# Antibody contacts with ribosomal protein uS9

The target is the bacterial small ribosomal subunit protein uS9.

Target sequence: MAVQYYEGIGRRKCATARVRILSGSGNFIVNDKNLGDYFTRFGDQETILAPFDATGETRSQYDVSVLVNGGGVTGQTDAVQLGLARAFVKMNSDYISVLRKAKLVTRDPRVKERKKPGLKRARKAPTYTKR

Starting antibody Fv: VH: EVQLQQSGPELVKPGASVKMSCKASGYTFTTYYMHWVKQKPGQGLEWIGYIKPLNDDIKYNEKFKGKATLTSDKSSSTAYMELSSLTSEDSAVYYCARYGLNDYWGQGTLVTVSA VL: DIVMTQSPATLSVTPGDRVSLSCRASQSIKDFLHWYRQKSHESPRLLIKYASLRASGIPSRFSGSGSGSDFTLSINSVEPEDVGVYYCQNDKKVPYTFGSGTKLEIK

Here is the predicted structure of the unmutated complex.
Amino acid sequence: MAVQYYEGIGRRKCATARVRILSGSGNFIVNDKNLGDYFTRFGDQETILAPFDATGETRSQYDVSVLVNGGGVTGQTDAVQLGLARAFVKMNSDYISVLRKAKLVTRDPRVKERKKPGLKRARKAPTYTKR
Amino acid sequence: EVQLQQSGPELVKPGASVKMSCKASGYTFTTYYMHWVKQKPGQGLEWIGYIKPLNDDIKYNEKFKGKATLTSDKSSSTAYMELSSLTSEDSAVYYCARYGLNDYWGQGTLVTVSA
Amino acid sequence: DIVMTQSPATLSVTPGDRVSLSCRASQSIKDFLHWYRQKSHESPRLLIKYASLRASGIPSRFSGSGSGSDFTLSINSVEPEDVGVYYCQNDKKVPYTFGSGTKLEIK
Repeated sequence: MAVQYYEGIGRRKCATARVRILSGSGNFIVNDKNLGDYFTRFGDQETILAPFDATGETRSQYDVSVLVNGGGVTGQTDAVQLGLARAFVKMNSDYISVLRKAKLVTRDPRVKERKKPGLKRARKAPTYTKR
Repeated sequence: EVQLQQSGPELVKPGASVKMSCKASGYTFTTYYMHWVKQKPGQGLEWIGYIKPLNDDIKYNEKFKGKATLTSDKSSSTAYMELSSLTSEDSAVYYCARYGLNDYWGQGTLVTVSA
Repeated sequence: DIVMTQSPATLSVTPGDRVSLSCRASQSIKDFLHWYRQKSHESPRLLIKYASLRASGIPSRFSGSGSGSDFTLSINSVEPEDVGVYYCQNDKKVPYTFGSGTKLEIK
């Protein structure tokens, strides 16, 4: 059976994070290190874990893997948080409202809706919600 | 602000059933697990189970299967617990709680089982 | 079921003392350990989440440490308002068992 995961990409300043969630036993790995070993500043873990709190999901039921690069520590924590929130939205779209209310998810600025007008259609304005 | 308001105290006879409520406000009720916890007078805390209203994801402590039944009503943002076949061992305060990086607990419902 | 063992059962201290409360799990629970304080006639209140993360509004005199099966809650200068019963809880797997509690008293 293929291992199912949900992936979210978060970008903040010069930092980019690829976050993957799959069923597991609570491992949270960032660039091959445990979360607390990679992000050591006061408040970093709380910032990163906020999407679990906002969705009500239980950390111990998932394994999370993160590849993050670029930016400084603050940019990386924010990128990981956003990537995790986006992964939750892909896992269950019903989470989008609570994550937006908590200001944990915005649209991905690197993925823009680019459709040229065709000869046979009227182009609608993008309806991408929430930044 | 998040609030969990529980129903008032119950005085009941052995063998009866009781259903208590936990009304939630200030958050999106459906996406969070609601936990239930028992505390006998002067004793510690005992986890009963949880329910996630969004998809009725329910788990029980094996000790409480057949004793406790968890339900919810999404339209009123209310979680319920029913205790059946009451005995003196069921006399306790029962809490509902929404866990998280910050927790929220109801004020407790006292159940007294007396002949 | 994971058994959570707390010690001591009762701790009598003078304000200003540094104290440590112990919690042991019968098997590894990684960092899935939480600490609560319950004051008389009140609901429990979360102090520490995931072994070491202080909950919002909790004074800095509270700290948690440990992982695996051995955990400690520390209060670096006890205040009279800290009287109550302290519980640890596993949330590694169902059932999410509590320890038996440590009662903190002011001498």

All structures here are modelled, and every statement about binding is a prediction drawn from them rather than a measurement.

## The heavy-chain loops around target residues 53–57

Grafting H:T31V + H:K52R onto the starting design improves its predicted grip on the target. (H: and L: mark the binder's heavy and light chains, each numbered sequentially; target residues have no prefix.) In CDR-H1, H:T31 rests against Y95, whereas valine lies against T55. In CDR-H2, arginine keeps the lysine's salt bridge to E57 and hydrogen bond to Y95, and its broader charged group also bonds to the T55 backbone. Either change may account for the gain, and this candidate becomes the parent.

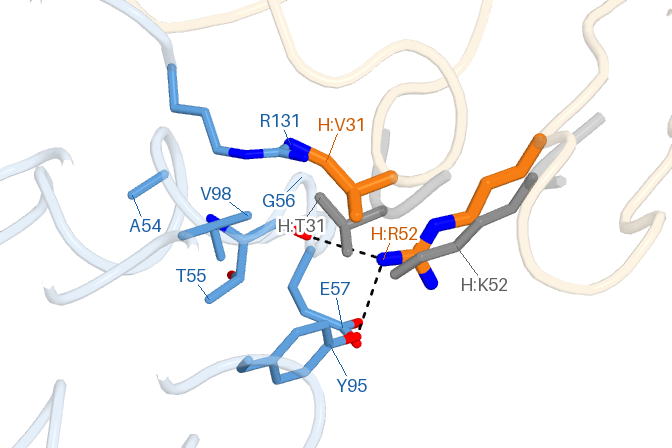
H:T31V + H:K52R near T55, E57 and Y95, with old side chains in gray, new ones in orange and target residues in blue. These views use one predicted model apiece and draw its polar contacts as dashes; a bond that most other predictions lack is treated as absent in the text.

Introduced into the parent, H:Y33T + H:R52K + L:K30G gives a predicted affinity that is severely compromised. H:Y33 only grazes the target, and lysine here reproduces the contacts of H:R52. The clearest loss is in CDR-L1, where glycine cannot replace the hydrogen bonds from L:K30 to S25 and N27, although the three effects cannot be separated.

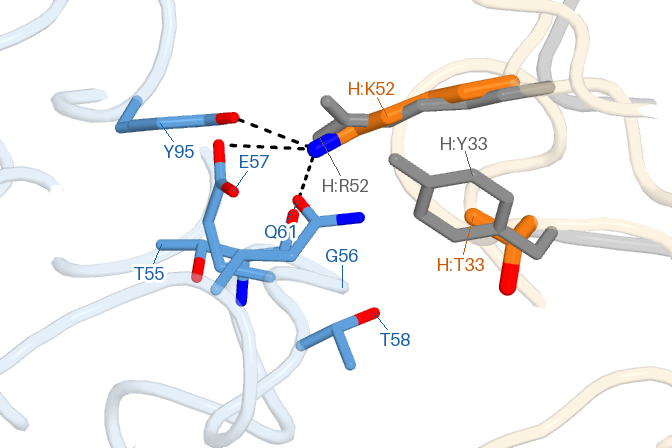
H:R52K + H:Y33T beside T55, G56, E57 and Y95.

Binding is next modelled for H:G100Q + L:L53A, which weakens it. Glutamine in CDR-H3 makes only glancing contacts, and alanine in CDR-L2 loses the leucine's contact with Q45. L:K49 gains a salt bridge to D53, but H:Y32 and H:L101 lose their hydrogen bonds to that residue and L:Y50 leaves L49, suggesting a disturbed fit beyond the changed sites.

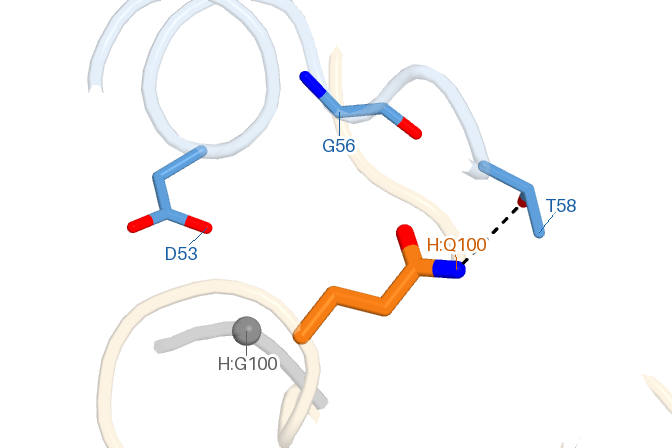
H:G100Q near D53, G56 and T58.

Grafting H:Y32K + H:L101Y onto the parent leaves its predicted grip about the same. Lysine preserves the hydrogen bond to the D53 backbone and leans on A54 instead of G56. In CDR-H3, tyrosine retains the leucine's packing and main-chain bond with D53 while exchanging L49 for E46. Keeping the D53 contacts may explain why the pair is tolerated, but it is not carried forward.

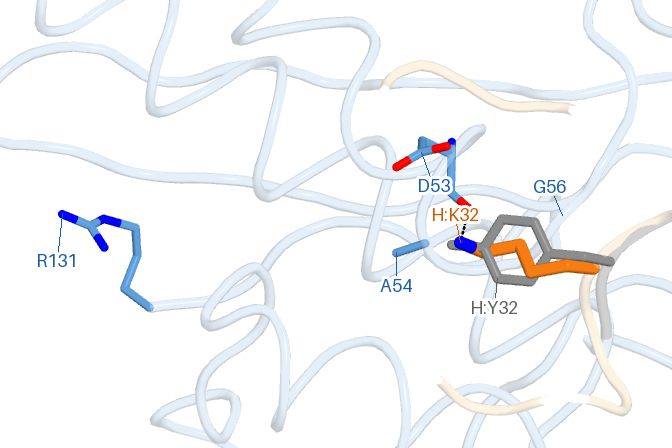
H:Y32K beside D53, A54 and G56.

With H:V31S + H:D56G introduced, the computed affinity falls sharply. The small, polar serine gives up valine's packing against T55, a plausible cost. Position H:56 in CDR-H2 has no stable target contact before or after, so any effect of glycine there is probably indirect, perhaps through loop flexibility.

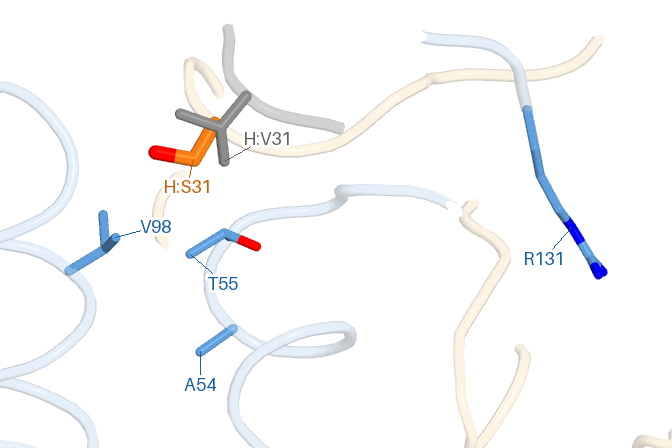
H:V31S near A54, T55 and V98.

## CDR-H3 and the light-chain surface around R59

Binding is evaluated for H:R98P + L:D31N, which is predicted to hurt it greatly. Neutral asparagine cannot keep the salt bridge between L:D31 and R59. H:R98 merely brushes D53, but proline may distort the base of CDR-H3, which would fit H:L101 losing both its packing and its hydrogen bond with D53.

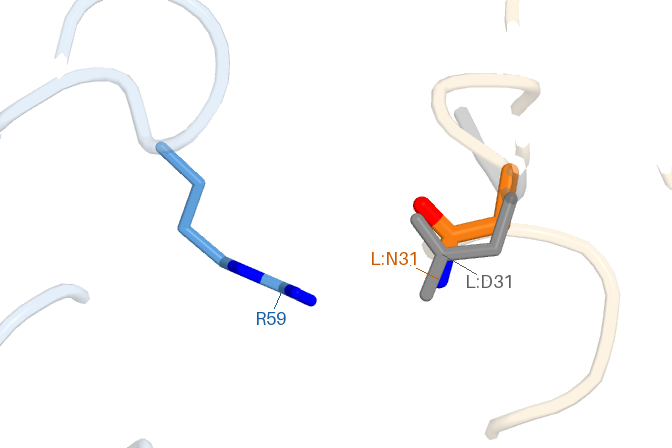
L:D31N opposite R59.

Grafting H:Y32Q + H:L101D + L:F32Y onto the parent greatly loosens its modelled grip. L:Y32 keeps the ring's contacts and adds a hydrogen bond to the G26 backbone, while H:Q32 bonds to the backbones of D53 and A54. However, H:32 no longer packs against G56, nor H:101 against L49, nor H:V31 against T55. Aspartate also places a negative charge beside D53, so repulsion and lost packing may outweigh the added bonds.

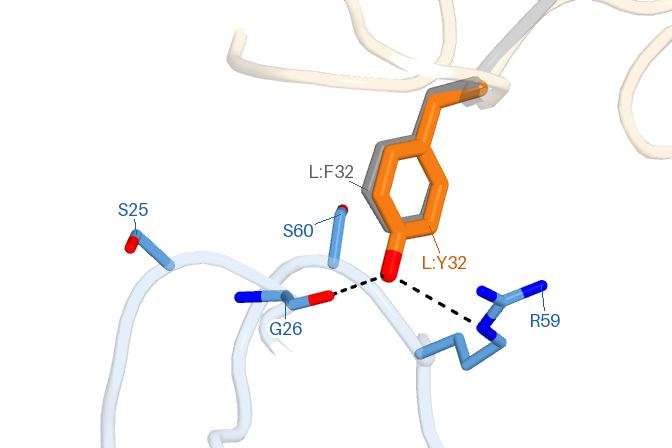
L:F32Y among G26, R59 and S60.

Introduced together, H:R98Y + H:L101Y + L:Y50F gives a far weaker predicted affinity. The candidate cannot be placed reliably on the target, so contacts offer no explanation. H:L101Y is tolerated alongside H:Y32K, which casts suspicion on the other two changes or on the combination.

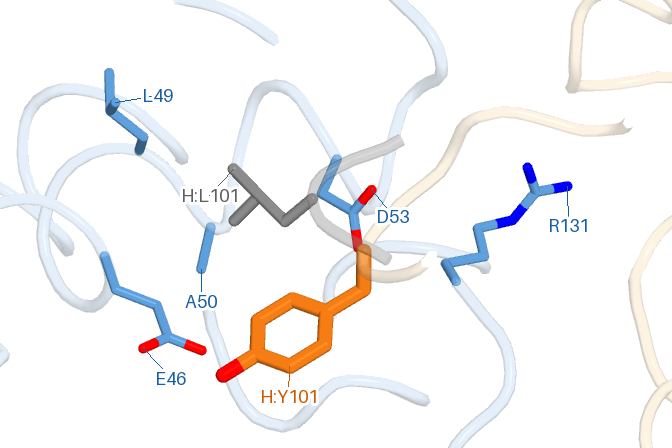
H:L101Y laid onto the parent's pose, near E46, L49 and D53.

Binding is modelled for H:Y32W + L:F32Q, which reduces it steeply. Tryptophan lies against D53 and G56 but lacks the tyrosine's hydrogen bond. In CDR-L1, glutamine bonds to the S25 backbone but abandons the ring's packing against R59 and S60. The bonds from L:D91 to S60 and from L:K30 to the S25 backbone also disappear, and new contacts with N27 and Q61 apparently fail to compensate.

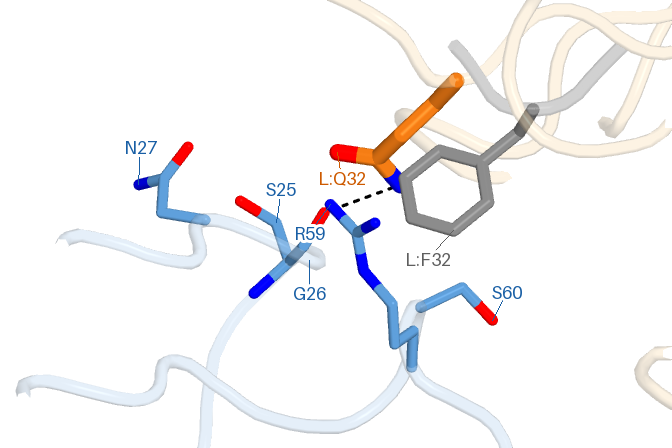
L:F32Q near S25, G26, R59 and S60.

Grafting L:F32V alone onto the parent greatly loosens its predicted grip. Phenylalanine spans G26, R59 and S60, whereas valine scarcely reaches G26, and L:K30 again loses its bond to the S25 backbone. This single change suggests that hydrophobicity is not enough here and that the site needs the breadth of a ring. The parent still carries only H:T31V + H:K52R.

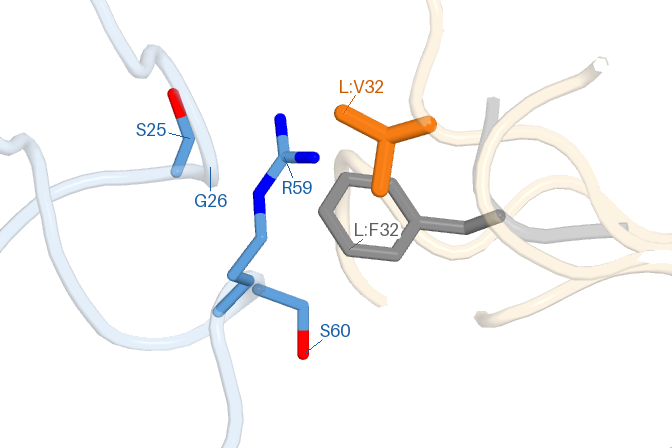
L:F32V facing G26, R59 and S60.

## The S25–N27 loop and the contact at G56

Introduced into the parent, L:K30Q + L:R54L + L:V94T gives an improved predicted affinity. Glutamine only skims S25, G26 and N27, where lysine makes hydrogen bonds. In CDR-L2, leucine trades the arginine's packing against F42 for a faint contact with E46, and L:94 in CDR-L3 has no lasting contact either way. These contacts do not explain the gain, but all three changes pass into the new parent.

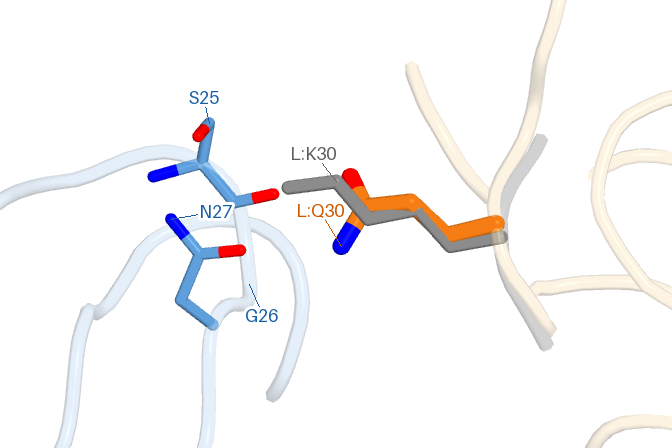
L:K30Q beside S25, G26 and N27.

Binding is evaluated for H:Y32H, which is predicted to help it. Tyrosine bonds to the D53 backbone and lies against D53, A54 and G56, while histidine keeps only the G56 contact. The smaller ring may be easier to accommodate, though its contacts do not show why it is preferred. This candidate becomes the parent.

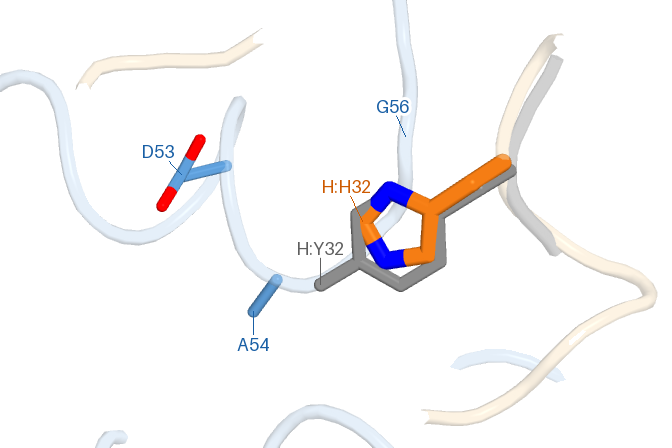
H:Y32H near D53, A54 and G56.

Grafting H:H32Y + L:Q30K onto this parent loosens its predicted grip sharply. Tyrosine regains its bond to D53. L:Q30, which in this parent bonds to N27 and the G26 backbone, gives way to a lysine that bonds to S25 and N27, and L:K92 loses its main-chain bond to S60. The drop appears larger than the gain from histidine alone, suggesting that L:Q30 also contributes.

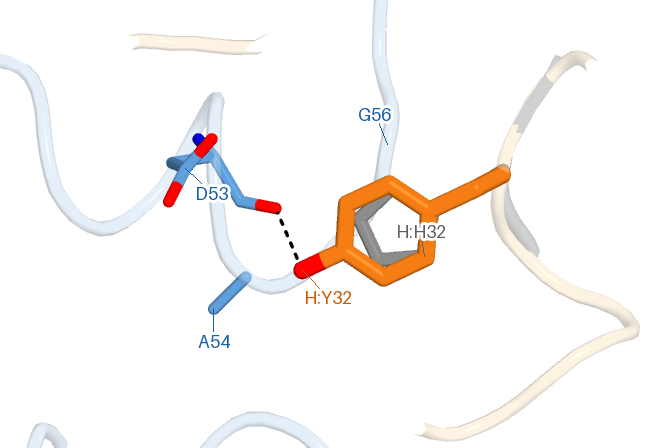
H:H32Y alongside D53, A54 and G56.

## The bases of CDR-H2 and CDR-H3

Introduced into the same parent, H:Y50L + H:R98W gives a lower expected affinity. H:Y50 and H:R98 lightly touch Q61 and D53, respectively, and neither replacement holds a target contact. H:L101 also loses its packing against L49, so one or both original residues may support the neighbouring loop.

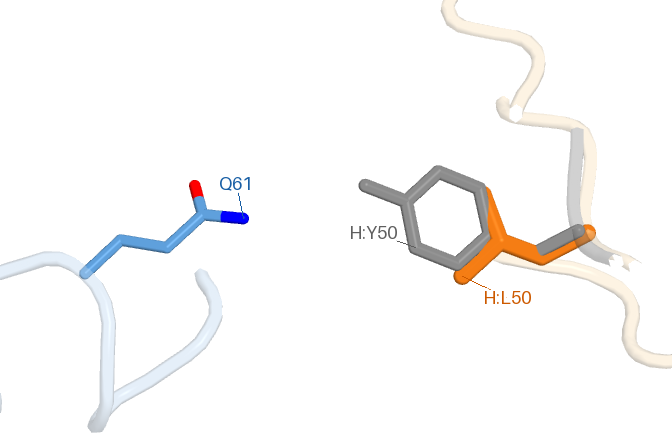
H:Y50L near Q61.

## The assembled interface

The best design carries H:T31V + H:Y32H + H:K52R + L:K30Q + L:R54L + L:V94T. Its interface is modelled with confidence, and it is predicted to bind far better than the starting antibody.

Final sequence: VH: EVQLQQSGPELVKPGASVKMSCKASGYTFTVHYMHWVKQKPGQGLEWIGYIRPLNDDIKYNEKFKGKATLTSDKSSSTAYMELSSLTSEDSAVYYCARYGLNDYWGQGTLVTVSA VL: DIVMTQSPATLSVTPGDRVSLSCRASQSIQDFLHWYRQKSHESPRLLIKYASLLASGIPSRFSGSGSGSDFTLSINSVEPEDVGVYYCQNDKKTPYTFGSGTKLEIK

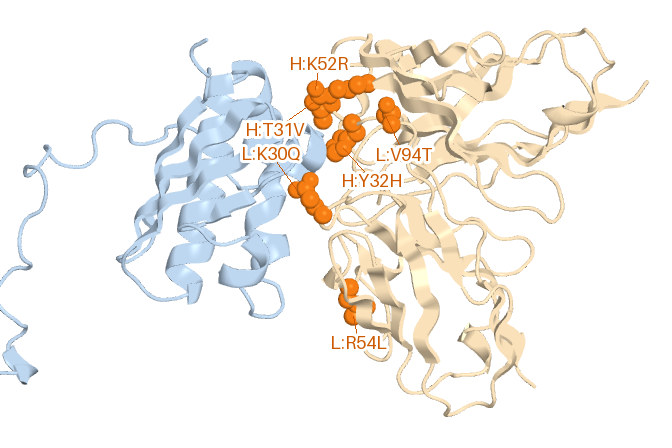
The final complex, with the target in pale blue, the binder in pale orange and side chains that differ from the start as orange spheres.

On the light chain, the predictions favor an aromatic ring at L:32 across G26, R59 and S60. With less direct support, they favor an acidic L:31 opposite R59 and a neutral, polar glutamine at L:30 beside G26 and N27. L:Y50 and L:L53 add packing along the helix bearing Q45, E46 and L49.

On the heavy chain, they favor histidine over tyrosine at H:32, against G56. Combined changes point to valine at H:31 against T55 and V98, arginine at H:52 linking T55, E57 and Y95, and a bulky, uncharged residue at H:101 beside D53.

The predictions argue against removing the L:32 ring and, more tentatively, against placing an acid at H:101 or replacing H:R98, since every candidate lacking that arginine fares worse. Additional hydrogen bonds do not by themselves ensure better predicted binding.